# Exploring a minibinder's interface with inosine-5'-monophosphate dehydrogenase

The starting design is a 74-residue minibinder directed at inosine-5'-monophosphate dehydrogenase from Bacillota. All structures here are computed, and each mutation's effect is inferred from a model's assessment of the interface rather than measured.

Target sequence, possibly a single domain of the enzyme: MQVKDIMSSAVISLLSEDSVQKAASLICLRKISGIPVVDEEMKFIGMLSEKDILRAIYPSYREFYDDPAEFRAFEDLSRRYDSTVNLKVKDIFTRQTIAVEPETPVLKALSLMVTKRIRRLPVVDETGKLIGIISQGDVHQALFNEHFHMG

Starting binder sequence: SEDDNYFYLPVNEKEDKEMFAFMKAFLKSVIKEKPKKRKLAEKALKRLKELEKNPNDPRQYRIFFRFLYKIFSQ

Predicted structure:
Amino acid sequence: MQVKDIMSSAVISLLSEDSVQKAASLICLRKISGIPVVDEEMKFIGMLSEKDILRAIYPSYREFYDDPAEFRAFEDLSRRYDSTVNLKVKDIFTRQTIAVEPETPVLKALSLMVTKRIRRLPVVDETGKLIGIISQGDVHQALFNEHFHMG
Amino acid sequence: SEDDNYFYLPVNEKEDKEMFAFMKAFLKSVIKEKPKKRKLAEKALKRLKELEKNPNDPRQYRIFFRFLYKIFSQ
């Protein structure tokens, strides 16, 4: 059983030039977390999650110690949030490129997800283009359905 | 299912701890000083405490972020 047998080909992604506001909208309204980021050639280049947005909002260690009271005022953090959502995805995304190929055995993909603590893996073709997504749930369901056929 | 709509990024215990401490202090300040946002801040703080117990729970992370999104959007 290979990744291509159970992956989803309908993948929601972000372009590196997209606004962080679009990412925040997808997270909140579409109930999606950890969205693949692609370049203009549709190559998978990283991930953006709510953790990346949160990290861009809160102050660095140095900023906090210079003026702790400033970063507890709602208006100041609200302004940082507004400034952050006007950035581009490329300014804050994580350049994590852990992915699998469509021919990857499903058990290998599961092992990678468990060891890296990733619940959904991007699937890329031989040129690095994003072509699908596979989840731990997809793998567990497929293995459960086939447990009587495993030699 | 909704749980399958998540990517986890790897847990970074040091970074997560710093962010949790900052956001906890911020939310406590909002609860004290912003009556109109108190209920949302209390809900966000509850989810943040659940995240501290299990930082790998992407559903709790998304729910926490949604409360912050609402707090900042009002």
């Amino acid at each position: 059983m290979q990744v291509k047998d159970i992956m989803s080909s309908a993948v929601i992604s972000l372009l590196s030039e997209d606004s962080v506001q679009k990412a925040a909208s997808l997270i909140c309204l579409r109930k999606i977390s950890g969205i693949p980021v692609v370049d203009e050639e549709m190559k998978f280049i990283g991930m953006l999650s709510e953790k990346d947005i949160l990290r861009a909002i809160y102050p660095s260690y140095r900023e906090f110690y210079d003026d702790p009271a400033e970063f507890r005022a709602f208006e100041d953090l609200s302004r940082r949030y507004d400034s952050t959502v006007n950035l581009k995805v490329k300014d804050i995304f994580t350049r994590q490129t852990i992915a699998v190929e469509p021919e990857t055995p499903v058990l290998k993909a599961l092992s990678l997800m468990v060891t890296k603590r990733i619940r959904r893996l991007p699937v890329v073709d031989e040129t690095g283009k994003l072509i699908g997504i596979i989840s731990q749930g997809d793998v567990h369901q497929a293995l459960f359905n086939e447990h009587f056929h495993m030699g | 299912s909704e749980d399958d709509n998540y990517f986890y990024l790897p847990v970074n215990e040091k970074e997560d701890k710093e962010m949790f401490a900052f956001m906890k202090a911020f939310l406590k300040s909002v609860i004290k000083e912003k009556p109109k946002k108190r209920k949302l801040a209390e809900k966000a703080l509850k989810r943040l405490k659940e995240l501290e117990k299990n930082p790998n729970d992407p559903r709790q992370y998304r729910i926490f972020f949604r409360f912050l999104y609402k707090i900042f959007s009002q």

The binder has an N-terminal loop followed by three helices. The loop forms backbone hydrogen bonds with target Ser33 and sets its own Phe7 against target Gly34, Met47 and Arg120. In helix 1, Glu15 and Asp16 form salt bridges with target Arg55 and Lys51, respectively, while Phe22 and Phe26 meet a hydrophobic surface that includes target Tyr58, Phe74 and Leu77. Helix 2 reaches target Phe74 through Lys37. Helix 3 lays a row of aromatic side chains across the target's helices, touching its Cys28, Leu54 and Tyr81, among others.

## Candidate 1: Asp4Glu and Asp16Gln

The mutations are Asp4Glu and Asp16Gln, and the predicted effect is a looser hold on the target. In the binder's loop, Asp4 rests against target Ser135, whereas the longer Glu4 only grazes target Arg119. In helix 1, neutral Gln16 gives up the salt bridge to target Lys51 and finds no lasting partner. The lost charge pair is a plausible cause, though the two mutations are not tested apart. The starting design remains the running best.

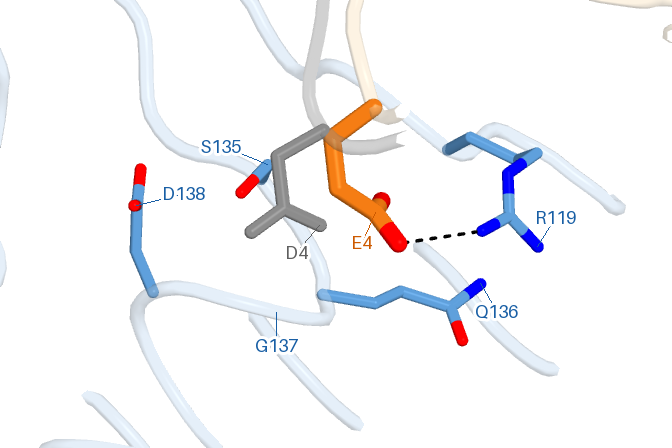
Asp4Glu, with the old side chain in gray, the new one in orange, and target residues including Arg119 and Ser135 in blue. The close-ups each come from a single predicted structure, whose polar contacts are dashed; the description keeps to bonds found in a majority of the models.

## Candidate 2: Phe65Tyr and Phe72Ile

Following Phe65Tyr and Phe72Ile, predicted binding is reduced. Both lie in helix 3. Tyr65 keeps most of the phenylalanine's neighbors, including target Ile27, Ile53 and Leu54, and hydrogen-bonds to target Tyr81, but loses target Ala24. Ile72 still meets target Leu77 and Tyr81 but no longer reaches target Phe74. The cost could come from placing a hydroxyl in mostly nonpolar surroundings, from removing a ring, or from both. Neither mutation is kept.

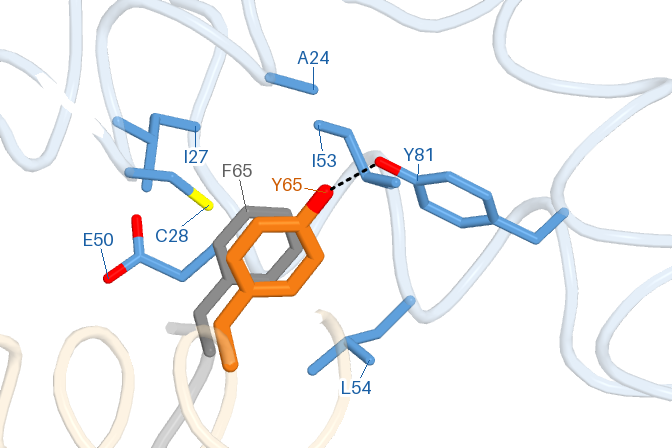
Phe65Tyr among target Ala24, Ile27, Cys28, Ile53, Leu54 and Tyr81.

## Candidate 3: Phe7Trp and Phe64Leu

The sequence containing Phe7Trp and Phe64Leu is predicted to bind about as tightly as the running best, which stays in place. Trp7 preserves the loop's backbone hydrogen bond to target Ser33 and its contacts with target Gly34, Met47 and Arg120, suggesting room for a larger ring. In helix 3, Leu64 loses steady contact with target Leu54. Either both mutations are tolerated or their effects cancel.

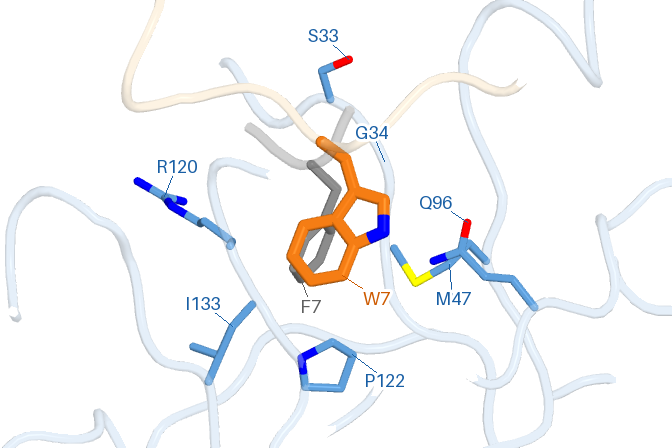
Phe7Trp beside target Ser33, Gly34, Met47, Arg120, Pro122 and Ile133.

## Candidate 4: Tyr69Phe and Ser73Asn

By the model's reckoning, the variant with Tyr69Phe and Ser73Asn is a stronger binder than the running best. Phe69, in helix 3, lies against target Ala24 and Cys28 as the tyrosine does, and a ring without a hydroxyl may suit those small, largely nonpolar residues. Just past the helix, Ser73 has no stable partner, while the longer Asn73 both touches target Tyr81 and hydrogen-bonds to it. Either mutation could supply the gain, and both are carried forward.

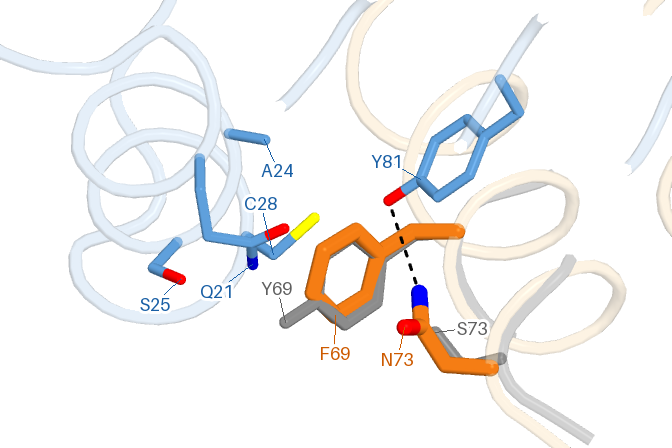
Tyr69Phe and Ser73Asn with target Gln21, Ala24, Ser25, Cys28 and Tyr81.

## Candidate 5: Glu2Arg and Phe65Glu

In this model, Glu2Arg and Phe65Glu appear to leave the binder far worse at binding the target. The variant cannot be placed reliably, so its contacts are unknown. In the running best, Glu2 in the loop merely brushes target Lys31, while Phe65 nestles among target Ile27, Ile53 and Leu54, next to target Glu50. Putting a negative charge into that hydrophobic site, beside another acid, is the likelier problem. The pair is discarded.

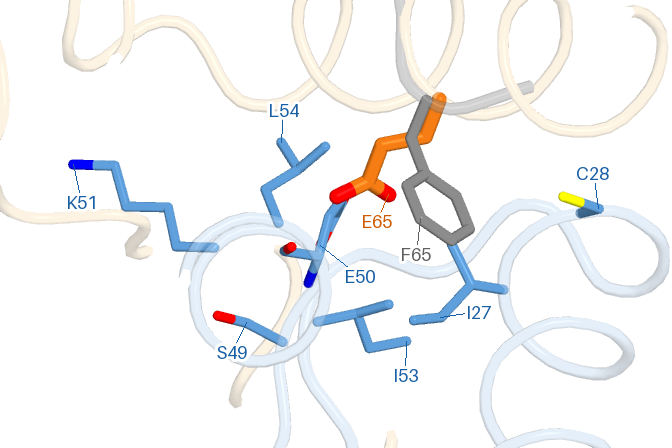
Phe65Glu, with the variant laid onto the earlier design's pose, near target Ile27, Cys28, Glu50, Ile53 and Leu54.

## Candidate 6: Asn5Asp and Lys37Tyr

Between the running best and the variant with Asn5Asp and Lys37Tyr, the better predicted binder is the variant. Asn5 in the loop hydrogen-bonds to the backbone of target Lys31 and Ser33, whereas Asp5 only skims target Ser33 and Arg120. In helix 2, Tyr37 takes over the lysine's contact with target Phe74, and an aromatic ring may be the better partner there. Elsewhere, binder Glu15 gains a salt bridge to target Lys51, and binder Phe65 reaches target Tyr81. Both mutations join the running best, their separate contributions unresolved.

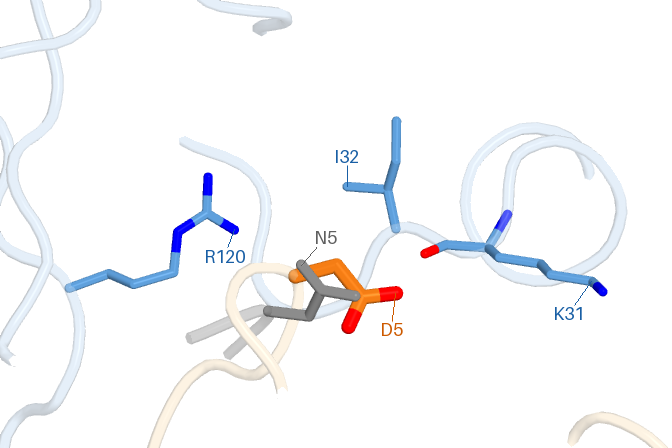
Asn5Asp near target Lys31, Ile32 and Arg120.

## Candidate 7: Phe64Leu and Leu68Ile

Here the mutations are Phe64Leu and Leu68Ile, and the modelled hold is much looser. Leu64 still touches target Leu54. One helical turn along, Leu68 lies against target Leu77 and Tyr81, but Ile68 makes only glancing contact with target Leu54 and Tyr58. Since candidate 3 carries Leu64 without evident harm, suspicion falls on isoleucine, whose branch near the backbone may fit this site poorly. The running best stands.

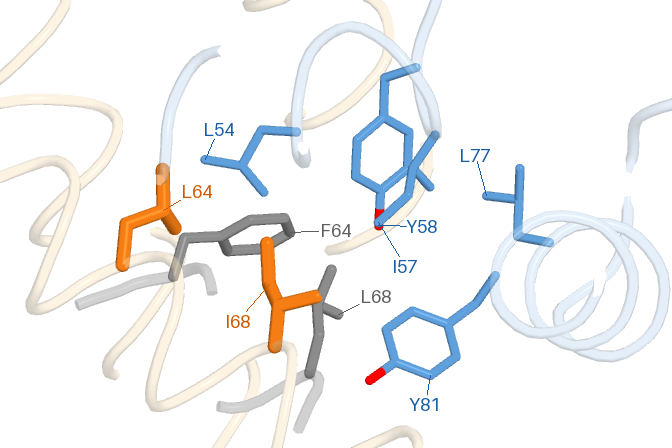
Leu68Ile and Phe64Leu with target Leu54, Ile57, Tyr58, Leu77 and Tyr81.

## Candidate 8: Phe22Tyr and Tyr61Ile

After Phe22Tyr and Tyr61Ile, computed binding is weaker. In helix 1, Tyr22 stays against the target's Tyr58 and Phe64 but trades target Leu77 for Pro68. In helix 3, Ile61 touches the same target residues as the tyrosine: Glu50, Lys51 and Leu54. The new hydroxyl may displace the ring at position 22, or isoleucine may cover its site less fully, but the contacts do not settle which. Neither is retained.

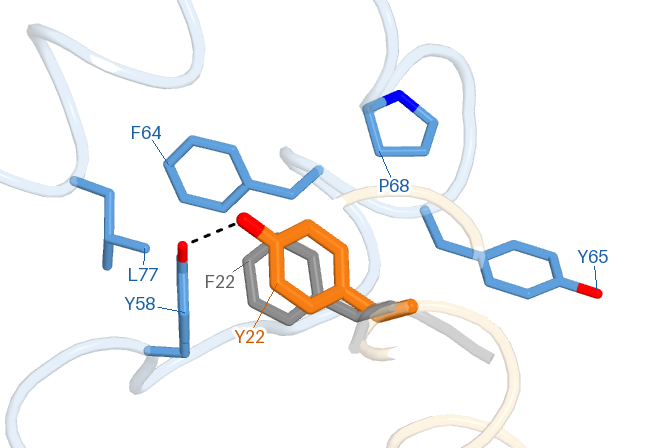
Phe22Tyr among target Tyr58, Phe64, Tyr65, Pro68 and Leu77.

## Candidate 9: Arg62Met and Phe72Val

The sequence carrying Arg62Met and Phe72Val is expected to bind with roughly unchanged tightness. In helix 3, Met62 forfeits the salt bridge to target Glu50, and Val72 keeps target Leu77 and Tyr81 while losing target Phe74 and Ser78. New contacts elsewhere, such as binder Phe22 with target Phe71, may compensate, but it is unclear why the losses cost so little. The running best keeps Arg62 and Phe72.

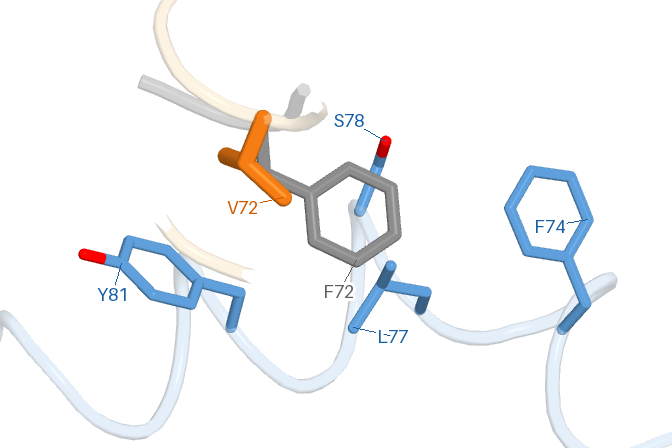
Phe72Val beside target Phe74, Leu77, Ser78 and Tyr81.

## Candidate 10: Asp5Asn and Leu9Gln

As the model judges it, the variant with Asp5Asn and Leu9Gln binds about as well as the running best, and it is not adopted. The restored Asn5 makes no persistent contact. Further along the loop, Leu9 touches target Ser49 and Lys51, while Gln9 hydrogen-bonds to the former and still touches the latter. Reverting position 5 without apparent cost hints that Tyr37 matters more in candidate 6, although Gln9 could mask a loss.

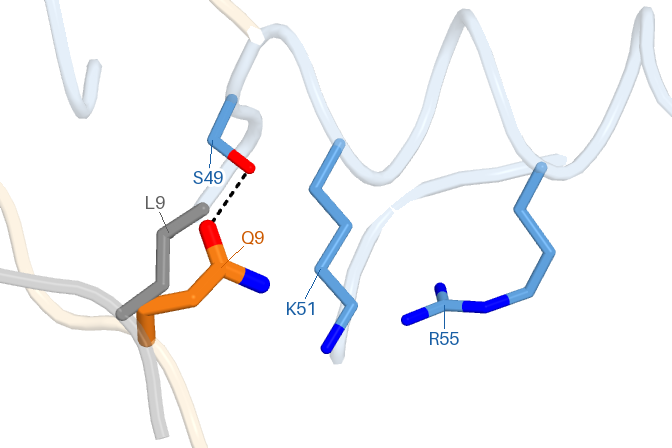
Leu9Gln near target Ser49, Lys51 and Arg55.

## Candidate 11: Phe64Met and Phe72Val

In the prediction, Phe64Met and Phe72Val appear to make the binder much worse at holding the target. Met64 scarcely reaches target Leu54, and Val72 loses target Phe74 and Leu77. Candidates 3 and 9 each remove one of these rings without a clear penalty, so helix 3 may tolerate losing one but not both. Methionine could also simply be a poor fit at position 64. Both phenylalanines stay.

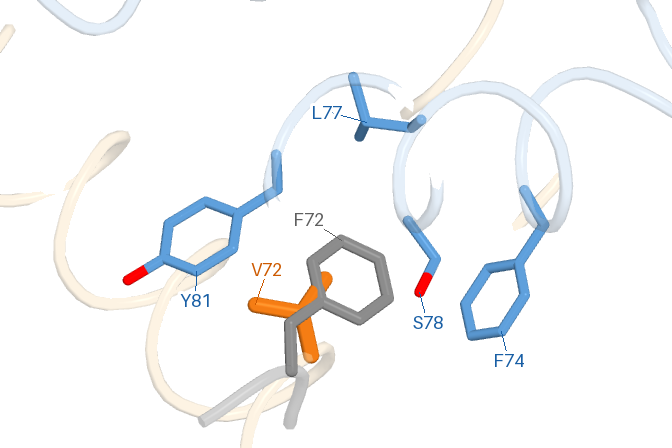
Phe72Val with target Phe74, Leu77, Ser78 and Tyr81.

## Candidate 12: Tyr8Gln and Tyr61Trp

Of the running best and the variant with Tyr8Gln and Tyr61Trp, the stronger predicted binder is the running best, by a wide margin. In the loop, Gln8 exchanges the ring's contact with target Ile118 for a hydrogen bond to the backbone of target Lys116, and neighboring Phe7 loses target Arg120. Trp61 keeps the tyrosine's partners, but binder Glu15 loses its bridge to target Lys51. Poorer loop packing or the bulk of tryptophan could be responsible, and neither mutation goes forward.

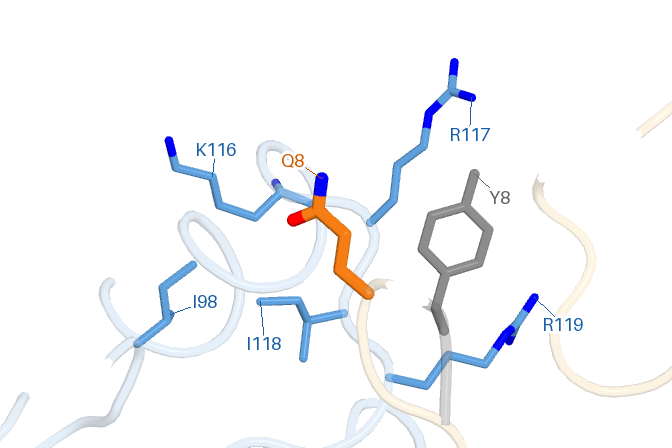
Tyr8Gln near target Ile98, Lys116, Arg117, Ile118 and Arg119.

## Candidate 13: Phe7Tyr and Asn12Asp

With the loop mutations Phe7Tyr and Asn12Asp, the predicted hold is neither clearly tighter nor looser. Tyr7 remains against target Gly34 and Met47 and touches target Ile118 in place of Arg120. Position 12 only brushes target Lys51, whether neutral or acidic. Together with candidate 3, this suggests that position 7 accepts a range of aromatic rings. The running best is unchanged.

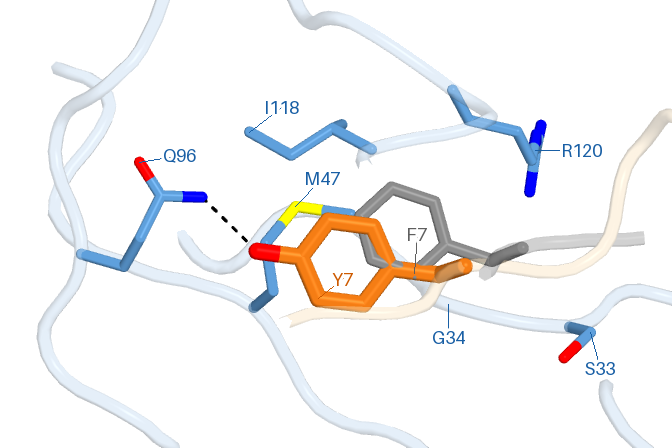
Phe7Tyr beside target Gly34, Met47, Ile118 and Arg120.

## Candidate 14: Leu9Gln and Leu48Ile

Following Leu9Gln and Leu48Ile, modelled binding is essentially unaltered. Gln9 again touches target Lys51, this time hydrogen-bonding to target Thr94 and leaving target Ser49. Position 48, in helix 2, has no regular contact with either side chain. Glutamine's changing partners suggest that no particular hydrogen bond counts for much here. Neither mutation is kept.

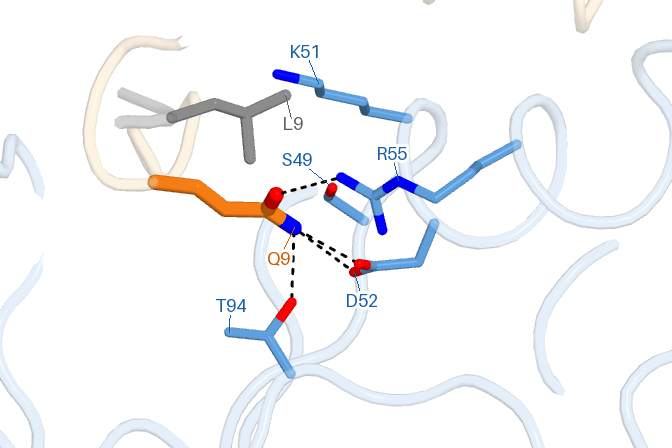
Leu9Gln with target Ser49, Lys51, Asp52, Arg55 and Thr94.

## Candidate 15: Leu9Ala and Lys34Tyr

The sequence with Leu9Ala and Lys34Tyr is computed to bind about as tightly as the running best and does not replace it. Ala9 loses target Ser49 but still touches target Lys51, further evidence of a permissive position. In the loop before helix 2, Tyr34 maintains the lysine's contact with target Phe74 and adds a hydrogen bond to target Glu75. Such bonds often yield little because they replace bonds to water, which may apply here.

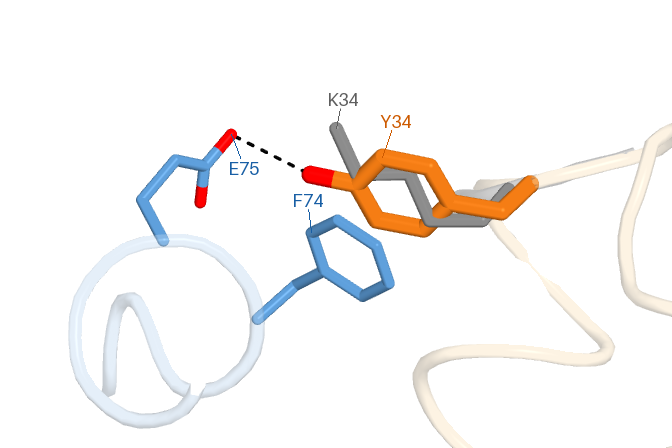
Lys34Tyr beside target Phe74 and Glu75.

## Candidate 16: Tyr61Arg and Arg62Lys

By the model's estimate, the variant with Tyr61Arg and Arg62Lys is a far weaker binder than the running best. Arg61 abandons the tyrosine's packing against target Glu50, Lys51 and Leu54 and brings a positive charge close to that lysine. Lys62, though still positive, loses the salt bridge to target Glu50 and lies against target Lys31. Repulsion and lost packing probably both contribute, and the pair is dropped.

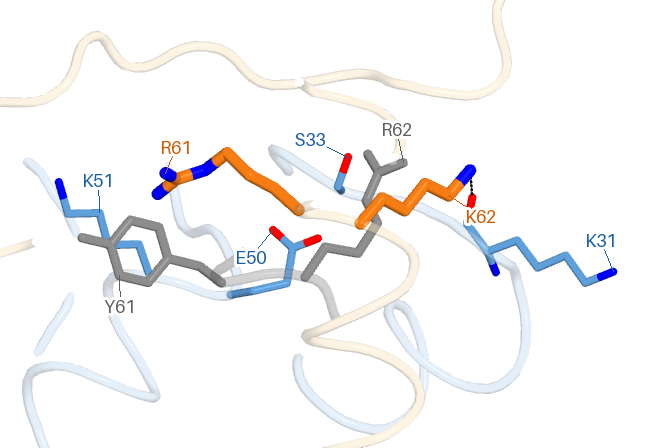
Tyr61Arg and Arg62Lys, with the old binder laid onto the new pose, near target Lys31, Ser33, Glu50 and Lys51.

## Candidate 17: Ile71Glu and Phe72Tyr

In this model, Ile71Glu and Phe72Tyr appear to leave the binder far less able to bind. Both sit at the end of helix 3. Glu71 loses the isoleucine's contact with target Phe74, while Tyr72 leaves target Leu77 and Tyr81 and only grazes target Phe74 and Ser78. Binder Tyr37 also parts from target Phe74. Adding a charge and a hydroxyl probably disrupts this hydrophobic cluster, though their shares cannot be separated. Neither is carried forward.

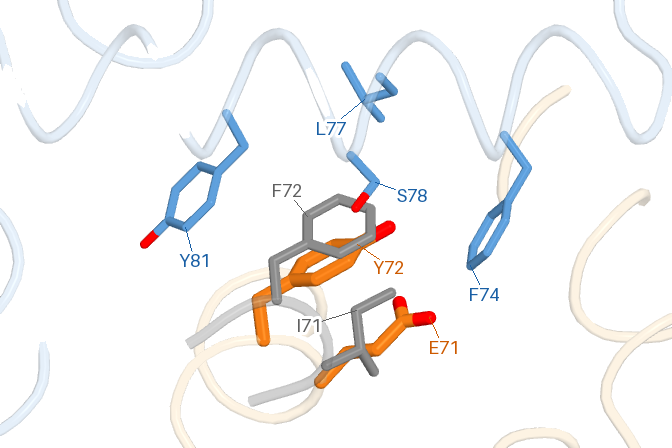
Phe72Tyr and Ile71Glu with target Phe74, Leu77, Ser78 and Tyr81.

## The resulting design

The overall best is candidate 6, which carries Asn5Asp, Lys37Tyr, Tyr69Phe and Ser73Asn. It is predicted to bind far better than the starting design, and its interface is modelled with confidence. Binder Phe69 now meets target Ala24, Ser25, Cys28 and Leu29. The Asn73 hydrogen bond seen in candidate 4 is not among this design's steady contacts, so its importance is uncertain.

Final binder sequence: SEDDDYFYLPVNEKEDKEMFAFMKAFLKSVIKEKPKYRKLAEKALKRLKELEKNPNDPRQYRIFFRFLFKIFNQ

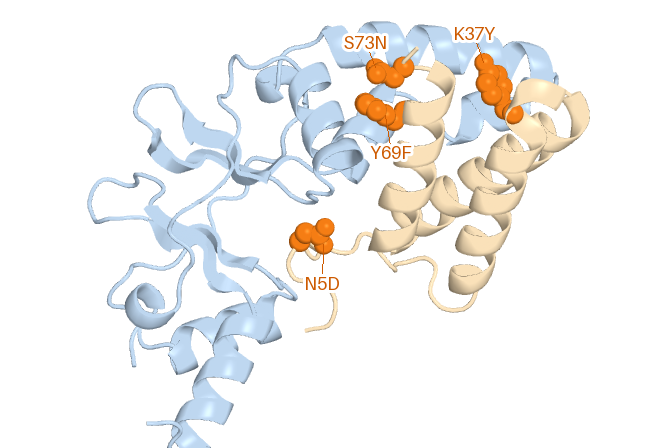
The whole final complex, with the target in pale blue, the binder in pale orange, and the side chains that differ from the start as orange spheres.

## What this target wants from a binder

The predictions favor a broad hydrophobic face on helix 3. Binder Phe65 sits among target Ile27, Ile53 and Leu54, with binder Tyr61 and Phe64 also covering Leu54 and binder Phe69 covering target Ala24 and Cys28. Binder Leu68, Ile71 and Phe72 meet the patch formed by target Phe74, Leu77 and Tyr81, supported by binder Phe22, Phe26 and Tyr37.

Around that face, the predictions favor acidic residues at binder positions 15 and 16, opposite target Lys51 and Arg55, and aromatic rings at loop positions 7 and 8. Binder positions 5, 9, 12 and 34 seem more forgiving.

Because the mutations come in pairs, the cautions are inferences. The predictions favor keeping charge out of binder positions 65 and 71, and positive charge at position 61 away from target Lys51. They also argue against adding hydroxyls to the rings at 22, 65 and 72, replacing Tyr61, putting isoleucine at 68, or removing the rings at 64 and 72 together.